# Side-chain replacements in a minibinder against a gamma-butyrobetaine hydroxylase-like domain

An arginine on a loop of the target lay between two acidic side chains of the starting minibinder, forming a salt bridge with each and accepting close company from the binder's backbone. The target was the gamma-butyrobetaine hydroxylase-like N-terminal domain-containing protein of a Planctomycetota bacterium, possibly just one domain of it. All structures and outcomes described here were predicted by a model, and none was measured in an experiment.

Target sequence: MIEPVRMTQPSPELLLLTWKDGMESLHRGCELRRKCPCAGCIDEFTGAPILDPSTVPDDIQIRKIEVVGRYALRFLFSDGHDTGLFTFKFLRELAVKAQGQD

Starting binder sequence: GELPRPNVPDSPEVERMEEFMIRLRRLVYPFKMGLRRLGLSEEEVRRRVEGFWRMLNEMADEMYRRLAQ

Co-folded model of the target and the binder:
């Protein structure tokens, strides 16, 4: 299982992950917030978005980061949102998509 | 910072329990909404949501301990 071995915040709006295989990924807080998989943001059964991504400011901050088990992070965002669980698999998929899209 | 890892071997049992715990995390949102319906301040809501996350993490830690034996 690919998993991160180190995390840092270069600024409150950014998360830098270093993965076991040596990859580094930079995640914007707004990207994470807009893609939050919690039941208030994504319909559990259809996968359809509930959250309107335009309501998330580009400069939203990640106030708290906590490791959950060996498989995920959770965040407290500066808008008070704190209900999402971001699995390492999910974070890696986001990183790979960002690198392959352009 | 360096990320902590539980000292538990990979196994189908560990994977199934992790999948279960991931599904349980879906309760955090309705728990938070329930607190808001009770009229608690946003500070109190955040404090109690933090407690709920802590409870879920303690359950996960107990699961890892049992599966490590």
């Amino acid at each position: 299982m690919i998993e991160p071995v180190r995390m840092t915040q270069p600024s409150p709006e950014l998360l830098l992950l270093t993965w076991k295989d040596g990859m580094e990924s930079l995640h914007r807080g707004c990207e994470l917030r807009r893609k939050c998989p919690c039941a208030g943001c994504i319909d559990e059964f259809t996968g359809a978005p509930i959250l309107d991504p335009s309501t998330v400011p580009d400069d939203i901050q990640i106030r708290k980061i906590e490791v959950v088990g060996r498989y995920a992070l959770r965040f407290l965002f500066s808008d008070g949102h704190d209900t999402g669980l971001f699995t390492f698999k999910f974070l890696r998929e986001l990183a790979v998509k960002a690198q392959g899209q352009d | 910072g360096e990320l902590p890892r539980p000292n538990v071997p990979d196994s189908p049992e560990v994977e199934r329990m992790e999948e279960f715990m991931i599904r349980l995390r879906r309760l955090v949102y309705p728990f938070k909404m329930g607190l808001r319906r009770l009229g608690l301040s946003e500070e109190e809501v955040r404090r109690r949501v933090e407690g709920f996350w802590r409870m879920l993490n303690e359950m996960a830690d107990e699961m890892y301990r049992r599966l490590a034996q």

That arginine was target R70, and its acidic partners were binder D10 and E18. The 69-residue binder laid its N-terminal loop along target residues E3 to M7. Its first helix ran from target R70 and Y71 across L85 to D82 and T83, while its second helix faced target R74 and its neighbors. Every replacement below was made in the binder, and each design was compared with the baseline, the best design up to that point.

## Design 1: R26Q + K32R

R26Q + K32R caused a large decrease in predicted affinity. Both positions lay in the first helix. Binder R26 had formed a salt bridge with target E44, while binder K32 had paired with target D82, hydrogen-bonded to the backbone of G80 and rested against T83.

The variant could not be placed on the target with confidence, so its contacts were unknown. Glutamine removes a charge, and arginine spreads its charge over a wider, flatter group than lysine does. Either change might have mattered. The starting design remained the baseline.

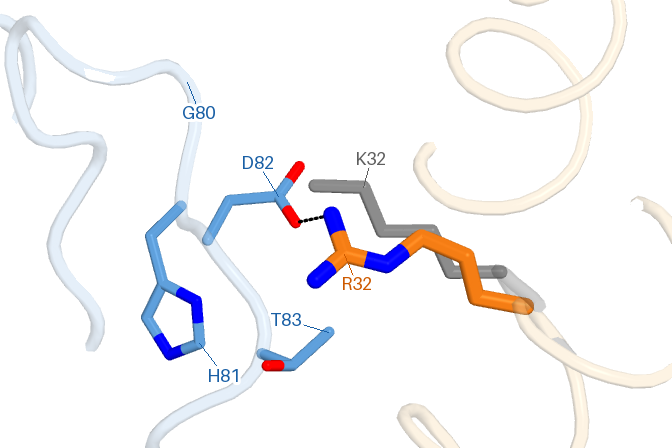
K32R near target G80, H81, D82 and T83, with the old side chain in gray, the new one in orange and the target's residues in blue. These views use one predicted model apiece and draw its polar contacts as dashes; the description keeps to bonds found in a majority of the models.

## Design 2: Y29F

Y29F left predicted affinity essentially unchanged. In the first helix, the phenylalanine lay against target A39, G40 and T83, just as the tyrosine had. This suggested that the ring supplied the useful contact and the hydroxyl added little. Binder R46 and V49 lost their contacts with target L76 and D82, respectively, at no evident cost. Y29 was retained.

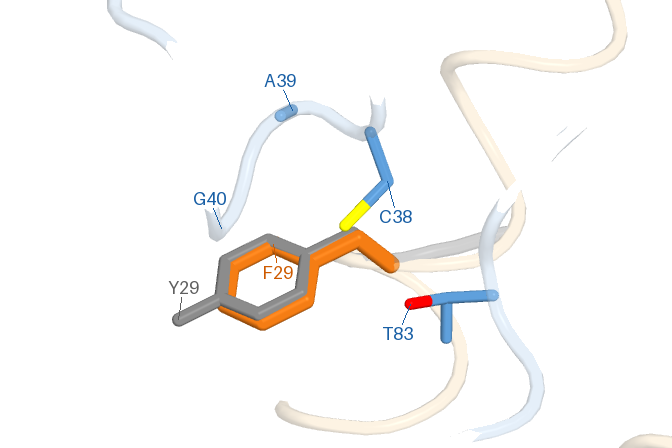
Y29F beside target C38, A39, G40 and T83.

## Design 3: G1W + P6W

The predicted effect of G1W + P6W was negative. Binder W1 kept the backbone hydrogen bond to target M7 and added side-chain contact with it. Binder W6 still touched target R70 but lost the proline's contact with G69.

Between them, binder L3 shifted from target V5 and R6 toward V67 and F88. Two bulky rings may have disturbed the seating of this loop, although neither could be blamed individually. Both were discarded.

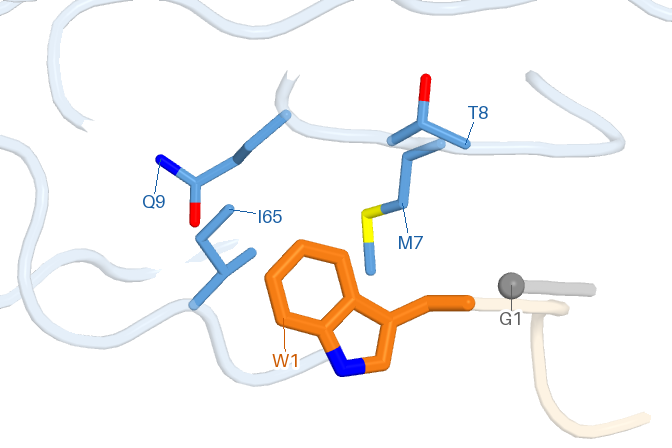
G1W with target M7, T8, Q9 and I65.

## Design 4: P9K

With P9K, predicted affinity stayed about level. This loop position only grazed target R70, whether it held proline or lysine. The new positive charge was probably too far from the arginine to matter, and the baseline stood.

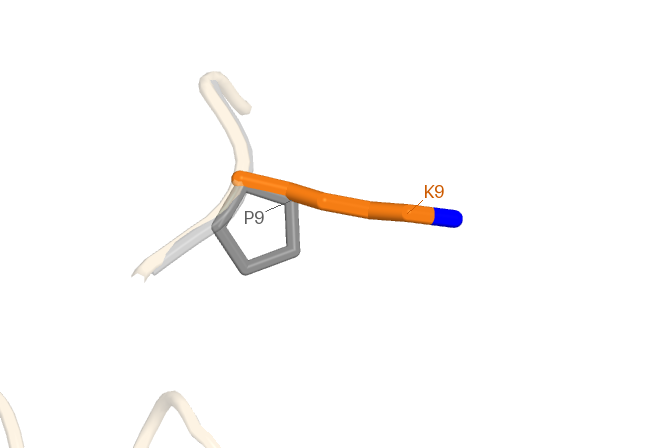
P9K, with no target residue near enough to be drawn.

## Design 5: M21F

The predicted effect of M21F was neutral. Binder M21, in the first helix, had only marginal contact with target Y71, and phenylalanine did no more. Aromatic rings can pack well together, but these two apparently sat too far apart. The replacement was not kept.

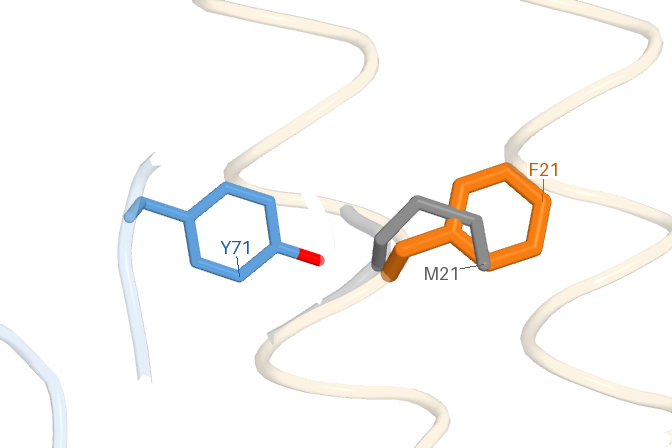
M21F and target Y71.

## Design 6: P6S

P6S made no appreciable difference to predicted affinity. The serine stayed against target R70 and gave up the contact with G69. The salt bridge from binder R5 to target E3 also disappeared. Neither that bridge nor the proline's rigid ring seemed essential, and the baseline was unchanged.

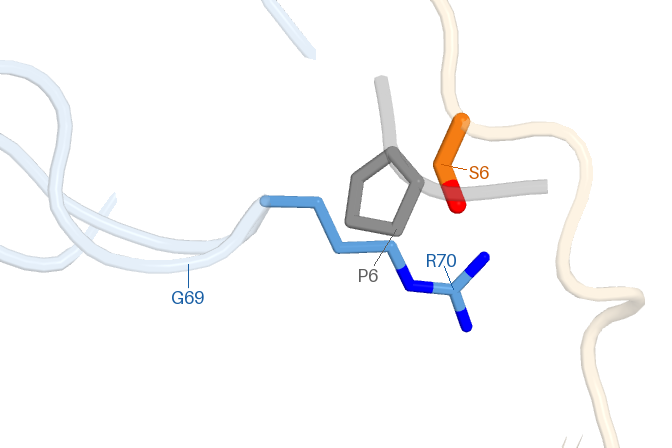
P6S next to target G69 and R70.

## Design 7: K32N

Predicted affinity decreased sharply with K32N. The asparagine still touched target T83, but the salt bridge to D82 and the hydrogen bond to the G80 backbone were both gone. A new hydrogen bond from binder N57 to target E66 did not make up for them.

Asparagine is shorter than lysine and uncharged, so this position likely needed reach and a positive tip. That also made K32R a plausible suspect in design 1, although charge alone would not explain it. K32 stayed.

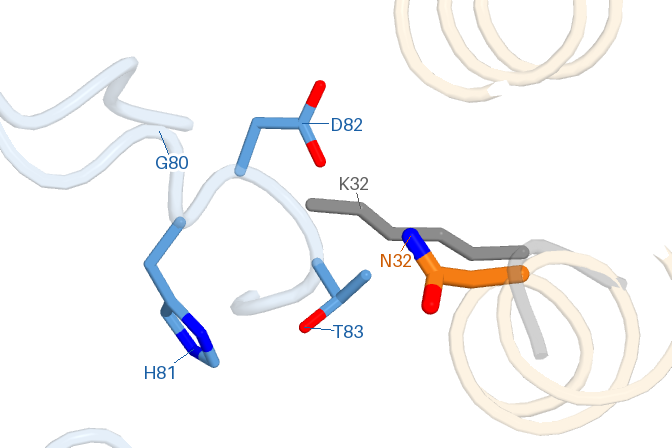
K32N facing target G80, H81, D82 and T83.

## Design 8: E18R + E50Y

E18R + E50Y had a neutral predicted effect. In the first helix, binder R18 kept contact with target Y71 but lost the glutamate's salt bridge to R70. Binder V8 and D10 lost their bonds to R70 as well. In the second helix, binder E50 had bridged to target K64 and R74, whereas tyrosine scarcely reached them.

Losing so many charge pairs cost surprisingly little. E50 had also sat near the acidic target residues E66 and D82, so relief of repulsion may have offset some of the loss. New contacts from binder P4 to target V67 and from binder R26 to the backbone of target I42 may also have helped. Neither replacement was adopted.

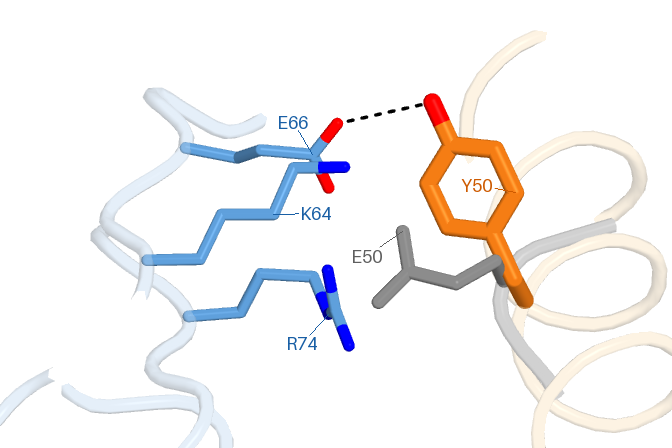
E50Y near target K64, E66 and R74.

## Design 9: L3V + P6Q

After L3V + P6Q, predicted affinity was much the same. Binder V3 preserved the leucine's packing along target P4 to M7 and its backbone hydrogen bond with V5, and it also touched V67. Binder Q6 contacted target R70 but not G69. The loop appeared to tolerate moderate side-chain changes with its backbone pairing intact. The starting design was still the baseline.

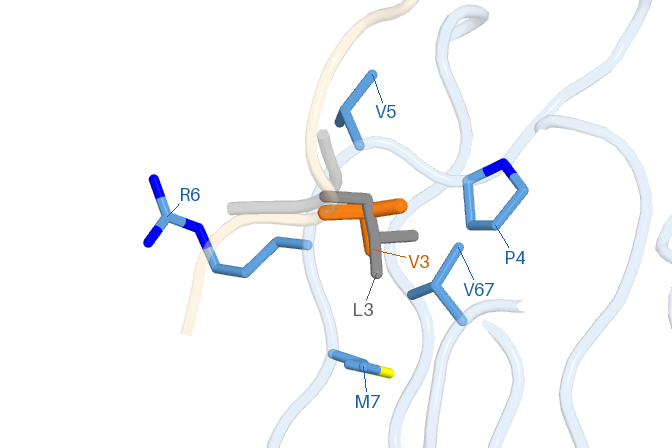
L3V among target P4, V5, R6, M7 and V67.

## Design 10: M21W + V28L

M21W + V28L increased predicted affinity. Like methionine and phenylalanine before it, binder W21 only brushed target Y71. Binder L28, farther along the first helix, lay against target T83 as the valine had.

Elsewhere, binder W53 gained a hydrogen bond to target E66, binder E2 paired with target R6, and binder R5 met target R70. A few contacts were lost, including the bridge from binder E50 to target K64. Leucine favors a helix more than valine does and may have fitted better, but the two replacements were not separated. This design became the baseline.

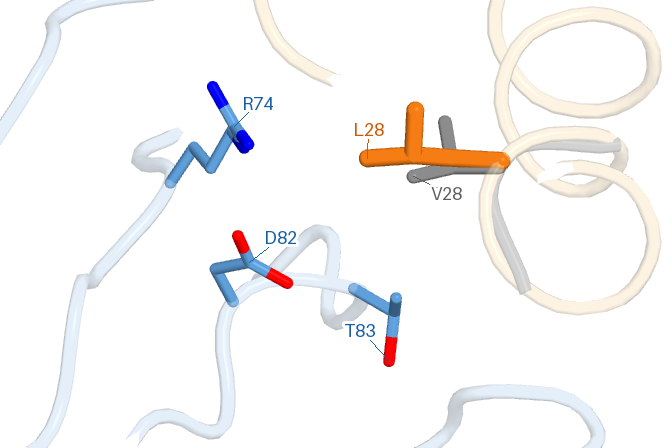
V28L with target R74, D82 and T83.

## Design 11: E2I + W21M + R46E

The predicted effect of E2I + W21M + R46E was positive. Binder I2 gave up the salt bridge to target R6 and made little contact in return. The restored M21 remained marginal to target Y71, and position 46, in the second helix, had no persistent target contact before or after.

The contacts did not explain the gain. The result did suggest that W21 was dispensable. All three replacements entered the baseline, alongside L28.

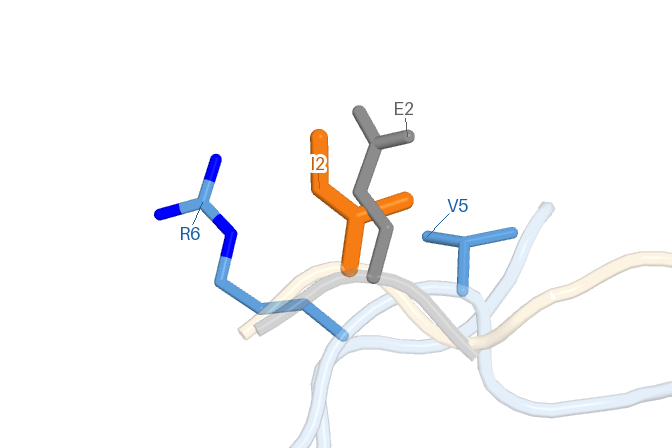
E2I beside target V5 and R6.

## Design 12: R5E + E18P + E50I

R5E + E18P + E50I brought a steep decrease in predicted affinity. The model found no reliable placement for this variant. In the baseline, binder R5, E18 and E50 had formed salt bridges with target E3, R70 and R74, respectively.

Each bridge had been lost earlier without a clear penalty, though never all at once. Proline could have distorted the first helix, and a glutamate at position 5 could have been repelled by target E3. The cause remained unresolved, and none of the three was kept.

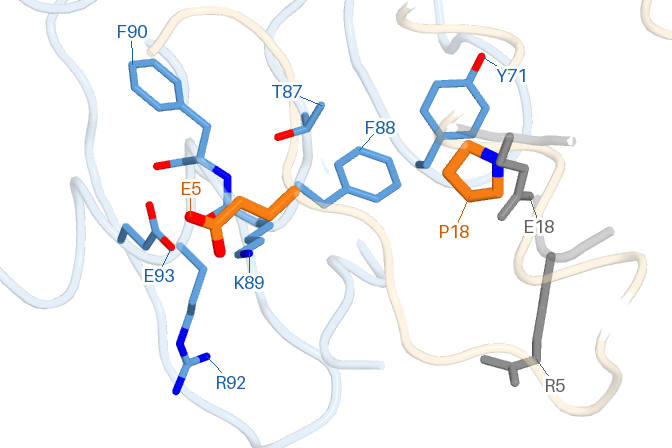
R5E and E18P, with the variant laid onto the earlier design's pose, near target Y71, T87, F88, K89, F90, R92 and E93.

## Design 13: K32S

K32S had a strongly negative predicted effect. The serine made no lasting contact with the target, forfeiting the lysine's bonds to D82 and the G80 backbone. As with asparagine, a short, neutral side chain apparently could not do the lysine's job. The baseline kept K32.

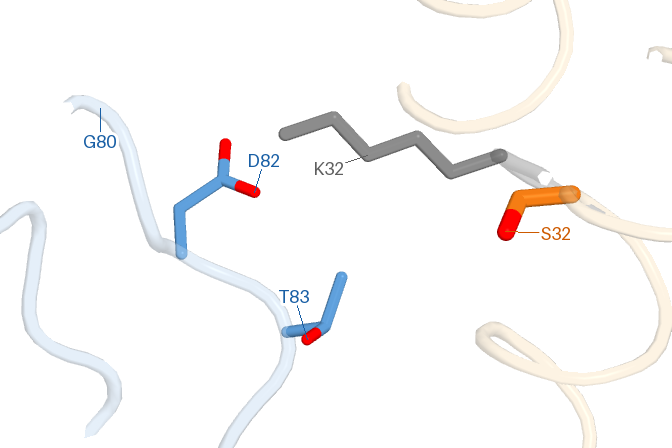
K32S opposite target G80, D82 and T83.

## Design 14: W53R

Predicted affinity decreased greatly with W53R. From the second helix, the tryptophan had covered target E66, V68 and R74 and hydrogen-bonded to E66. The arginine instead bonded to the side chain and backbone of target D82, while putting a positive charge next to R74. Binder E50 lost its bridge to target R74, and binder L28 left target T83.

A new salt bridge was evidently a poor trade for a broad ring, probably because packing was lost and like charges were crowded together. W53 was retained.

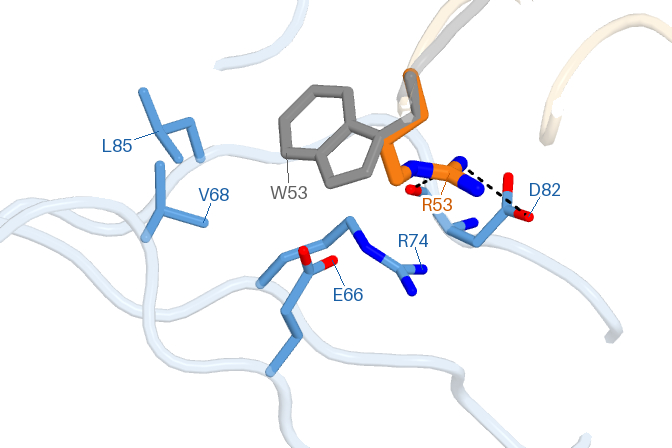
W53R among target E66, V68, R74, D82 and L85.

## Design 15: V14I

V14I produced a large decrease in predicted affinity. Both side chains, early in the first helix, only skimmed target R70, and no contact changed elsewhere, so the interface offered no explanation. The extra methyl group might have upset the binder's own packing near its loop. V14 stayed in the baseline.

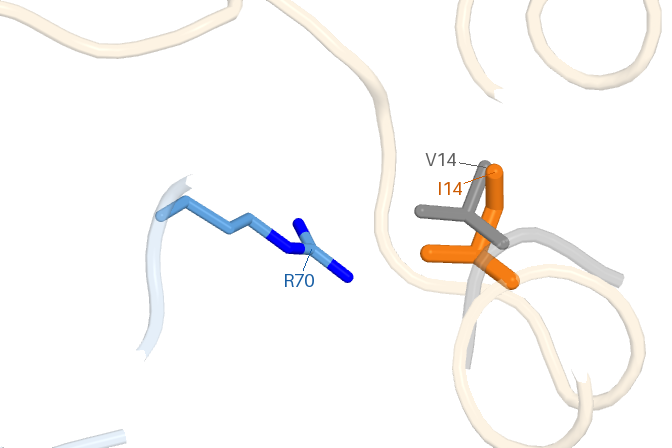
V14I and target R70.

## Design 16: A60E

With A60E, predicted affinity increased. The alanine, in the second helix, had made no regular contact with the target. The longer glutamate reached target Y71, lying against it and forming a hydrogen bond, as suits a carboxylate near a tyrosine hydroxyl.

Binder Y64 also regained its hydrogen bond to the target R70 backbone, and binder W53 traded packing on target E66 for L85. The new link to Y71 probably steadied this end of the helix. E60 joined the baseline.

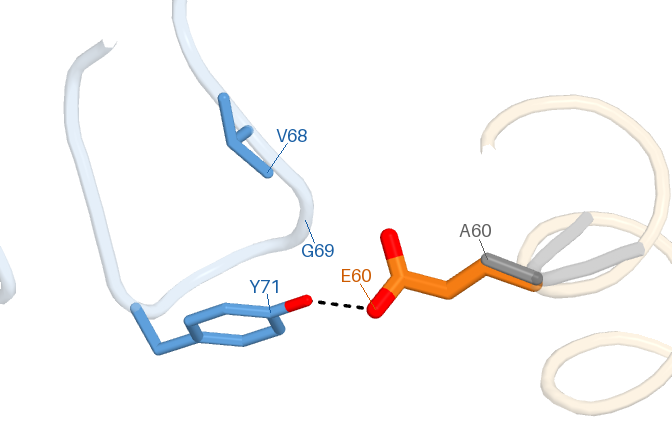
A60E near target V68, G69 and Y71.

## Design 17: G1A + P6A

G1A + P6A left predicted affinity about where it was. Binder A1 kept the backbone hydrogen bond with target M7, and binder A6 still touched target R70. Small side chains appeared to suit both loop positions without offering an advantage, so the baseline stood.

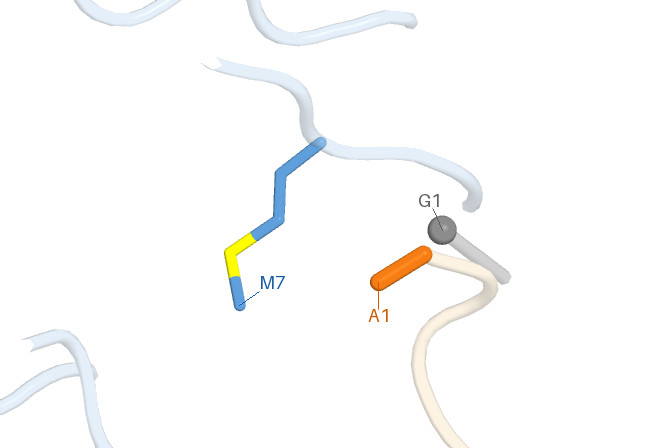
G1A beside target M7.

## The best design and what the target favored

Design 16 was the best overall, carrying E2I + V28L + R46E + A60E. Its predicted affinity was far higher than that of the starting design, and its interface was modelled with confidence.

Final binder sequence: GILPRPNVPDSPEVERMEEFMIRLRRLLYPFKMGLRRLGLSEEEVERRVEGFWRMLNEMEDEMYRRLAQ

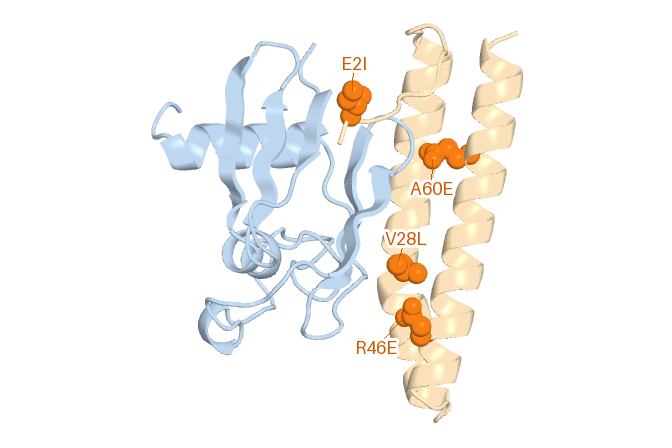
The whole final complex, with the target in pale blue, the binder in pale orange and the side chains that differ from the start as orange spheres.

The predictions favored lysine at binder position 32, reaching target D82, and tryptophan at 53, spread over target V68, R74 and L85. Glutamate at 60 added a hydrogen bond to target Y71. Around target T83, the binder did well with an aromatic ring at 29 and leucine at 28, although the leucine's benefit was never isolated. The N-terminal loop paired through its backbone with target V5 and M7 and accepted several small or medium side chains. The salt bridges to target R70 and R74 persisted in the best design but appeared more negotiable.

The predictions argued against short, neutral residues at binder position 32, arginine at 53 and isoleucine at 14. They also disfavored the combinations R26Q + K32R, G1W + P6W and R5E + E18P + E50I, in which the harmful member could not be singled out.